Student: The target is an Ig-like C2-type domain of human cardiac myosin-binding protein C. Its site spans several strands and neighbouring loops.

Target sequence: STAFQKKLEPAYQVSKGHKIRLTVELADHDAEVKWLKNGQEIQMSGSKYIFESIGAKRTLTISQCSLADDAAYQCVVGGEKCSTELFVKEP

Starting nanobody: QLQLVESGGGLVQAGGSMRLSCAASGSIRNYFVGWHRQAPGKQRELVAAILEEVTIYDDSVKGRFTISRDNTKNTVYLQMNSLKVEDTAVYYCARRQLRGYPVKNYWGQGTQVTVSS

The predicted pose of the binder on its target:
């Protein structure tokens, strides 16, 4: 079975200095997710990375994007994952 | 060593069209490959990128530029229509390297596109 009702888009774009929201929708609204950047788990700290859960939706917000945020991101639920690539552009 | 070779640049009048090609010496499968450009006095910025059927465009070129690829030739194309003077730049082909941190690109040498009024 599929843990995701809606997966990440294959790619996202954001202008430097802006925030971006990566959202998935889960089949099980009580399931826990992990968010990865280039395969490494993202630590929720400060205002840089914010995790949100609303119903079946899980959202990673990345604030104040810079070229350091230009990377692959993954959302992991149990043994399944989906991936995206974030492209950061200069204004 | 992956090598990317751009061709197709040159001088064109505003309103005209031009097609850029990027030939890769090795596999570009499973990677975003695309075009960046650098205008005088500006930073190098993404123009378009493609992975299989997925395409990304900068807003300033949507509807005018089309990226495509030929999987049998390991080649990526940028069809540029309705060219404007503001499109004048050196255009670089790039393939994203996602292993490791930070993300890096393999870059081509660049090809000049000059749009005259």
């Amino acid at each position: 079975s599929t843990a995701f009702q809606k997966k990440l888009e294959p790619a996202y774009q954001v202008s430097k200095g802006h925030k971006i929201r990566l959202t998935v929708e889960l089949a099980d609204h009580d399931a826990e997710v992990k968010w990865l950047k280039n395969g490494q788990e993202i630590q929720m700290s400060g205002s840089k990375y914010i995790f949100e859960s609303i119903g079946a939706k899980r959202t990673l917000t990345i604030s104040q994007c810079s070229l350091a945020d230009d990377a692959a991101y993954q959302c992991v639920v149990g043994g399944e994952k989906c991936s995206t690539e974030l492209f950061v552009k200069e204004p | 060593q992956l090598q990317l070779v751009e061709s197709g640049g040159g001088l064109v009048q505003a309103g005209g069209s031009m097609r850029l090609s990027c030939a890769a010496s090795g596999s570009i499968r499973n990677y975003f490959v695309g075009w960046h450009r650098q205008a005088p006095g500006k930073q190098r910025e993404l123009v378009a990128a493609i992975l299989e059927e997925v395409t990304i465009y900068d807003d300033s070129v949507k509807g005018r530029f089309t990226i495509s690829r030929d999987n049998t030739k390991n080649t990526v194309y940028l069809q540029m229509n309705s060219l404007k003077v503001e499109d004048t730049a050196v255009y670089y082909c790039a393939r994203r390297q996602l292993r490791g941190y930070p993300v890096k690109n393999y870059w081509g040498q660049g090809t000049q596109v000059t749009v005259s009024s």

How do we compare variants?

Tutor: Each builds on the best design so far and is judged against it. All structures and binding outcomes here come from computation, not experiment. Numbering is sequential along each chain, with no antibody scheme.

Student: Binder Asp58 forms a salt bridge with target Lys89, and Val103 in CDR3 touches target Ala71. What does p.Asp58Glu/p.Val103Asn do?

Tutor: Predicted binding is essentially unchanged, so neither mutation stays. Glu58 loses the bridge, while Asn103 hydrogen-bonds to the target backbone at Leu67 and Asp70, perhaps compensating.

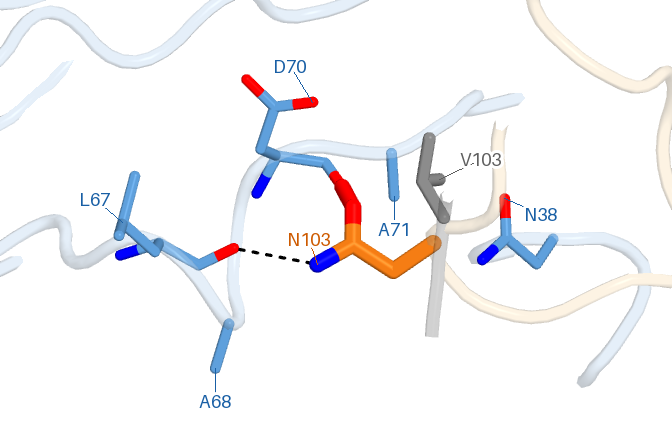
Mutation p.Val103Asn near Leu67, Asp70 and Ala71, with the old side chain gray, the new orange and target residues blue. Only one of the repeated predictions is pictured each time, with dashes for its possible hydrogen bonds; only those that persist from model to model count as bonds in the text.

Student: And p.Val54Phe/p.Asp58Gln/p.Leu98Arg? The old residues meet target Pro10, Lys89 and Glu85, respectively.

Tutor: That comes out ahead in the prediction and is carried forward. Phe54 in CDR2 covers target Pro10 and Ala11, Gln58 has no stable partner, and Arg98 only grazes target Glu85. Broader nonpolar packing may help, but no mutation is isolated.

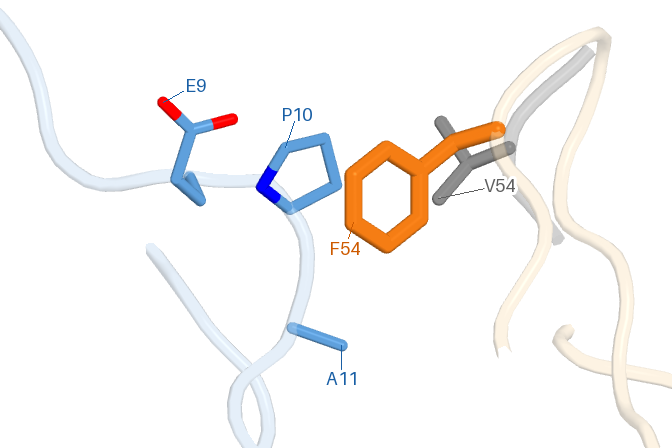
Mutation p.Val54Phe beside target Pro10 and Ala11.

Student: Binder Leu51 brushes target Pro10, and Val103 rests on target Ala71. What about p.Leu51Arg/p.Val103Ile?

Tutor: The pair is predicted to be harmless but no better, and is dropped. Ile103 adds target Asn38, while Arg51 skims target Pro10 and Glu85, probably too lightly for its charge to count.

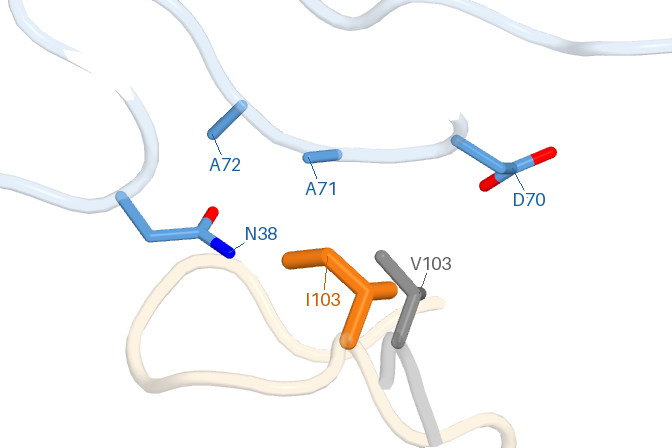
Mutation p.Val103Ile near target Asn38 and Ala71.

Student: What of p.Leu51Arg/p.Phe54Thr/p.Arg98Leu? Binder Leu51 and Arg98 make only glancing contacts, whereas Phe54 covers target Pro10 and Ala11.

Tutor: Predicted binding is about level, so nothing is kept. Thr54 holds only target Pro10, but Leu98 lies against target Ala71, Ala72 and Glu85, with a backbone hydrogen bond to target Asn38. Gains and losses may cancel.

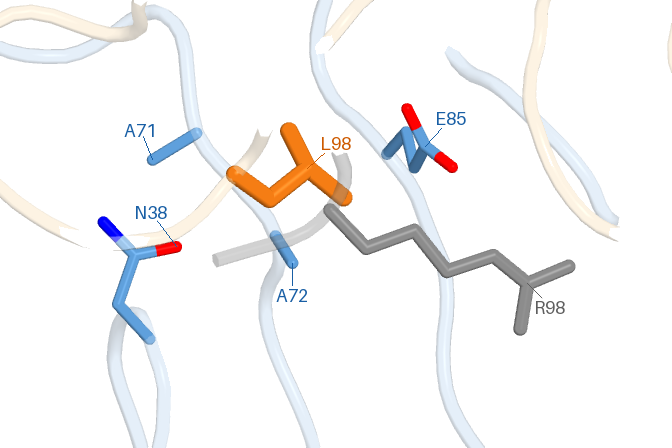
Mutation p.Arg98Leu among target Asn38, Ala71, Ala72 and Glu85.

Student: And p.Phe54Thr alone, replacing that same ring?

Tutor: It is predicted to diminish binding, so Phe54 stays. Threonine touches target Pro10 but not Ala11, suggesting that the ring's reach helps in this setting.

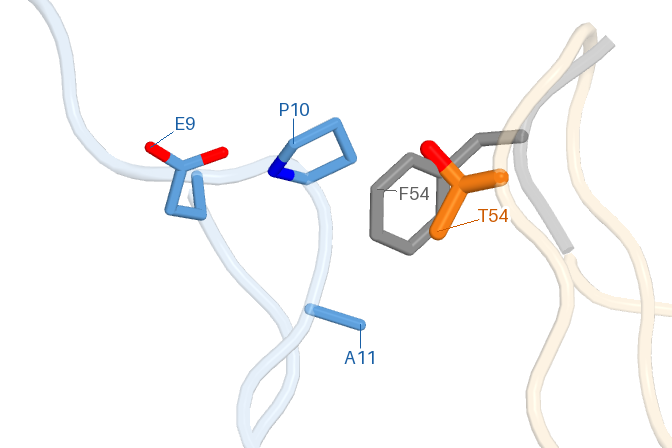
Mutation p.Phe54Thr beside target Pro10 and Ala11.

Student: How does p.Leu51Gly/p.Val103Ile/p.Lys104Val fare? Binder Leu51 grazes target Pro10, Val103 meets target Ala71, and Lys104 has no lasting contact.

Tutor: It comes out behind in the prediction. The binder shifts, and although Ile103 reaches target Ala71, Ala72 and Glu85, binder Phe32 and Phe54 leave target Pro10, which may be the cost. Neither Gly51 nor Val104 engages the target steadily.

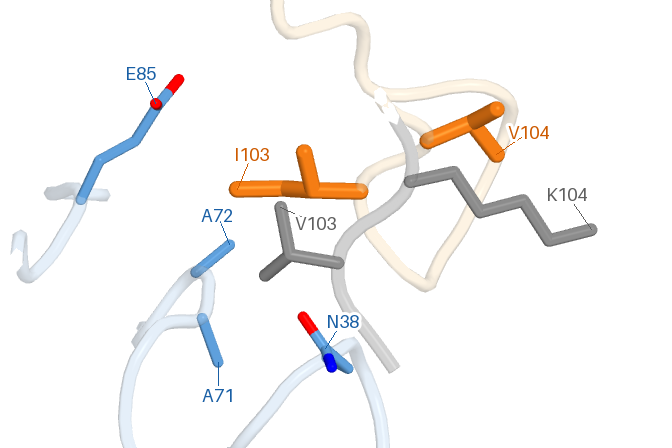
Mutations p.Val103Ile/p.Lys104Val near target Ala71, Ala72 and Glu85, with the old binder laid onto the new pose.

Student: Consider p.Ile56Thr/p.Tyr57Val/p.Arg96Ile. Ile56 touches target Gln13 and Phe87, and Tyr57's backbone bonds to that glutamine. Arg96 bridges to target Asp70 and Glu85 and leans on target Phe87.

Tutor: This is expected to enhance affinity and becomes the best design so far. The pose moves: Thr56 hydrogen-bonds to target Gln13, Val57 keeps the backbone bond, and Ile96 keeps target Phe87. Binder Arg98 now pairs with target Asp70, so removing one arginine may let another take over the acidic patch.

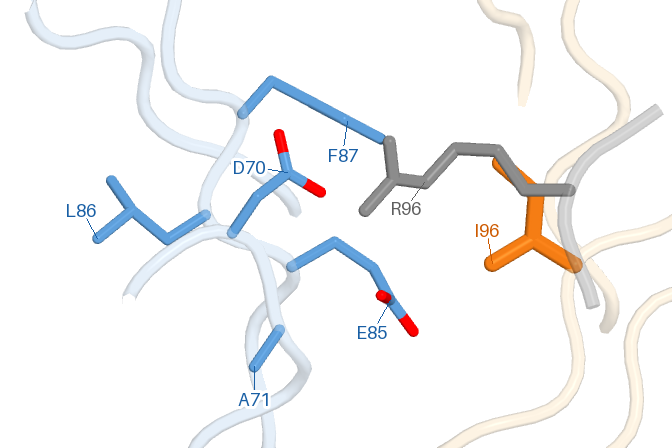
Mutation p.Arg96Ile near target Asp70, Glu85 and Phe87.

Student: With Thr56 on target Gln13 and Ile96 on target Phe87, what does the reversal p.Thr56Ile/p.Ile96Arg do?

Tutor: Predicted binding is reduced. Ile56 regains its packing and Arg96 its salt bridges, but binder Arg98 loses target Asp70 and Ala71, consistent with competing arginines. Val57 alone therefore seems insufficient for the earlier gain, though positions 56 and 96 remain unseparated.

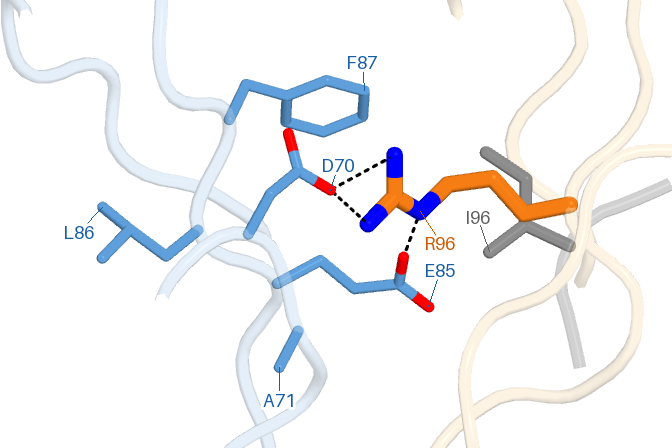
Mutation p.Ile96Arg near target Asp70, Glu85 and Phe87.

Student: What about p.Phe32Asn/p.Arg98Tyr? Phe32 in CDR1 covers target Pro10, Ala11 and Glu85. Arg98 pairs with target Asp70 and Glu85 and bonds to nearby backbone.

Tutor: That is predicted to be harmful. In a shifted pose, Asn32 bonds to target Pro10's backbone, while Tyr98 touches target Asn38 and Ala72 and makes a backbone bond to target Glu85. These probably cannot replace the lost packing and salt bridges.

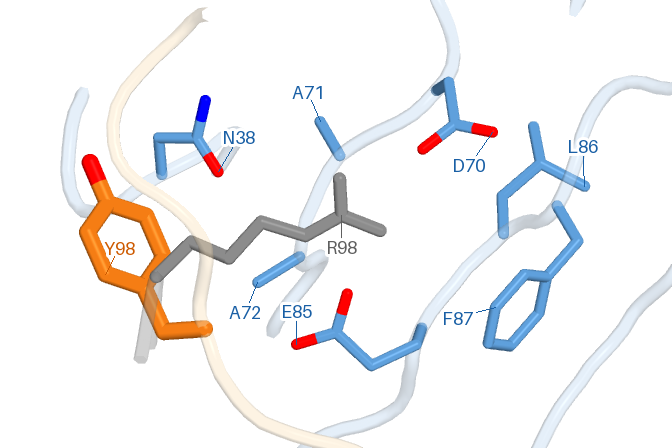
Mutation p.Arg98Tyr among target Asn38, Asp70, Ala72 and Glu85.

Student: Binder Thr56 bonds to target Gln13, and Val103 now touches target Asn38. And p.Thr56His/p.Val103Tyr?

Tutor: It is expected to reduce affinity greatly. No reliable pose emerges, so contacts cannot explain the drop.

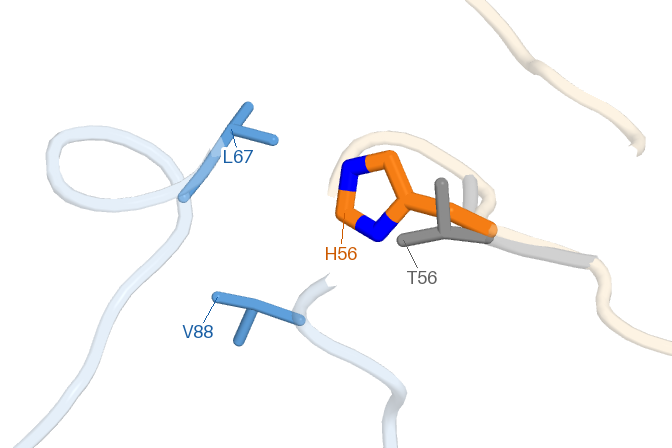
Mutation p.Thr56His near target Leu67 and Val88, with the old binder overlaid on the new pose.

Student: What does p.Phe54Asn/p.Thr56Ser do? It replaces the ring on target Pro10 and Ala11 and the threonine bonded to target Gln13.

Tutor: It is predicted to boost binding slightly, and both mutations stay. Asn54 keeps target Pro10, while Ser56 just skims that stretch. Binder Glu52 gains a salt bridge to target Lys7, and binder Leu51 reaches target Ser83. Those additions may outweigh losing the ring.

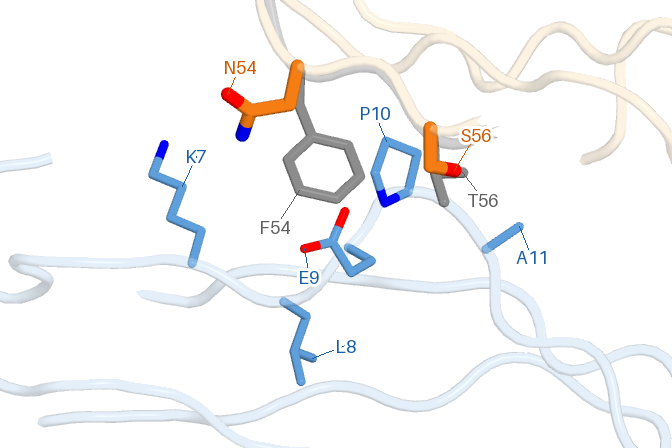
Mutations p.Phe54Asn/p.Thr56Ser near target Lys7, Pro10 and Ala11, with the old binder overlaid on the new pose.

Student: And p.Leu51Arg/p.Asn54Thr/p.Arg99Ser? Leu51 touches target Pro10 and Ser83, Asn54 shares that proline, and Arg99 lies along target Ala72, Gln74 and Ser83.

Tutor: It comes out far behind in the prediction, without a trustworthy pose. Losing Arg99's packing might contribute, but the three effects cannot be separated.

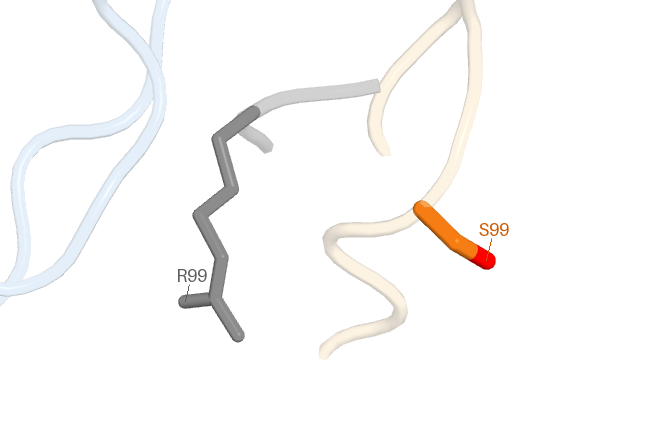
Mutation p.Arg99Ser, with the old binder overlaid on the new pose and no target residue close enough to draw.

Student: How about p.Gln58Asp/p.Arg98Phe/p.Arg99Gly? Gln58 brushes target Gln13, Arg98 holds target Asp70 and Glu85, and Arg99 has the packing just described.

Tutor: Predicted binding is sharply reduced, and the binder's placement is uncertain. Removing both arginines plausibly costs charge pairing and packing together.

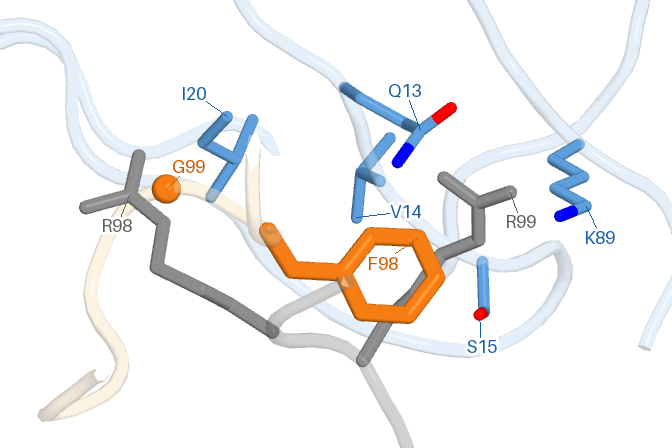
Mutations p.Arg98Phe/p.Arg99Gly near target Gln13 and Lys89, with the old binder overlaid on the new pose.

Student: And p.Asn54Thr/p.Arg98Phe/p.Arg99Gly, changing those arginines along with the asparagine on target Pro10?

Tutor: This is predicted to be very harmful, again with no dependable contacts to read. The shared loss of the arginines is the likeliest cause.

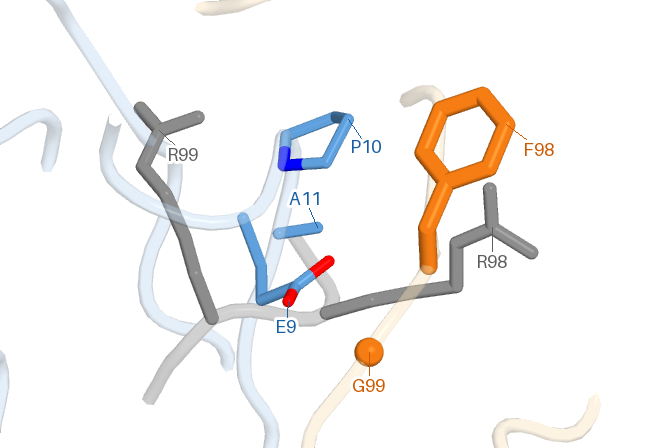
Mutations p.Arg98Phe/p.Arg99Gly near target Glu9, Pro10 and Ala11, with the old binder overlaid on the new pose.

Student: What about p.Gln58Asp alone, where glutamine hardly reaches target Gln13?

Tutor: Predicted binding is slightly improved, so it is kept. Asp58 hydrogen-bonds to target Gln13, probably because its carboxylate is a good acceptor for the amide. That further implicates the arginine mutations in the earlier drop.

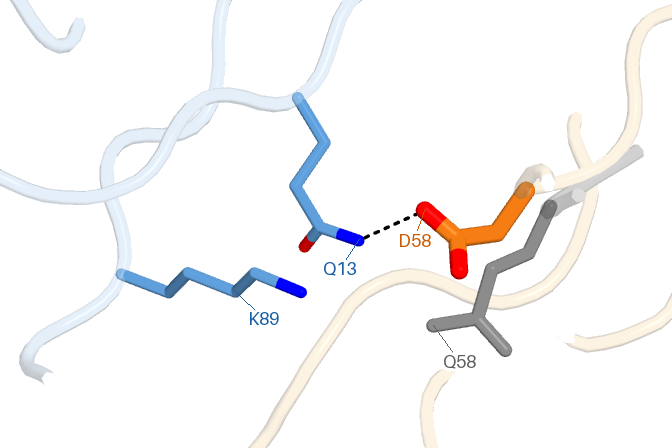
Mutation p.Gln58Asp near target Gln13 and Lys89.

Student: And p.Arg98Tyr alone? Arg98 bridges to target Asp70 and Glu85 and bonds to the target backbone at Ala71 and Leu86.

Tutor: It is predicted to diminish binding severely, leaving no credible pose. Tyrosine presumably cannot substitute for arginine's positive charge and spread of hydrogen-bond donors.

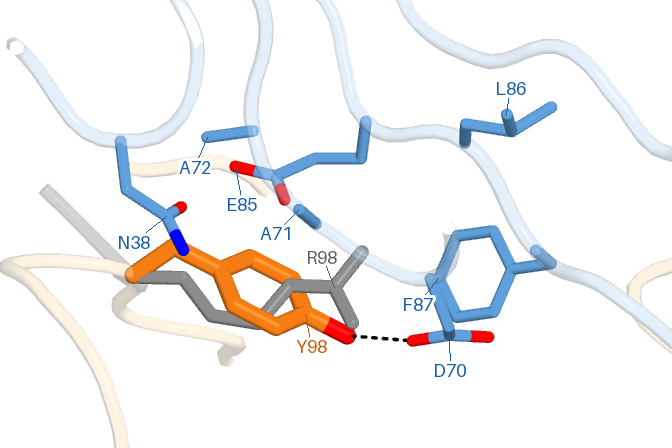
Mutation p.Arg98Tyr near target Asp70, Ala71, Glu85 and Leu86.

Student: Which design ranks highest overall?

Tutor: The one carrying p.Val54Asn/p.Ile56Ser/p.Tyr57Val/p.Arg96Ile/p.Leu98Arg, with Asp58 as it began. It comes out far ahead of the start in the prediction, with moderate confidence in its interface.

Its sequence: QLQLVESGGGLVQAGGSMRLSCAASGSIRNYFVGWHRQAPGKQRELVAAILEENTSVDDSVKGRFTISRDNTKNTVYLQMNSLKVEDTAVYYCARIQRRGYPVKNYWGQGTQVTVSS

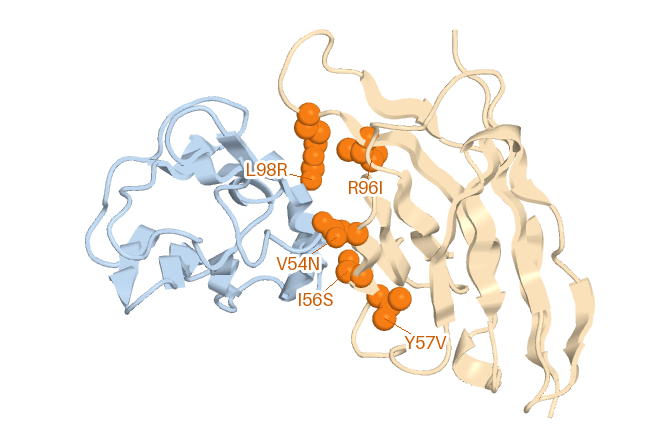
The whole complex, with the target pale blue, the binder pale orange and side chains that differ from the start as orange spheres.

Student: So what does this target want from a binder?

Tutor: Above all, the predictions favor arginine at binder position 98, engaging target Asp70, Glu85 and the adjacent backbone. It takes that role with nonpolar Ile96 nearby. Binder Arg99 lies over target Asn38, Ala72 and Gln74 and bonds to target Ser83, though it is never changed alone.

They also favor covering target Pro10, Ala11 and Phe87, here with aromatic binder Phe32, helped by Leu51 and framework His36 and Leu46. Aspartate at binder position 58 offers a small predicted gain through target Gln13. Positions 54 and 56 depend on context: asparagine and serine work together, whereas threonine alone in place of Phe54 falls behind.

The predictions argue against restoring binder Arg96 together with Ile56, combining His56 with Tyr103, or putting an aromatic ring at position 98 once its arginine holds the acidic patch.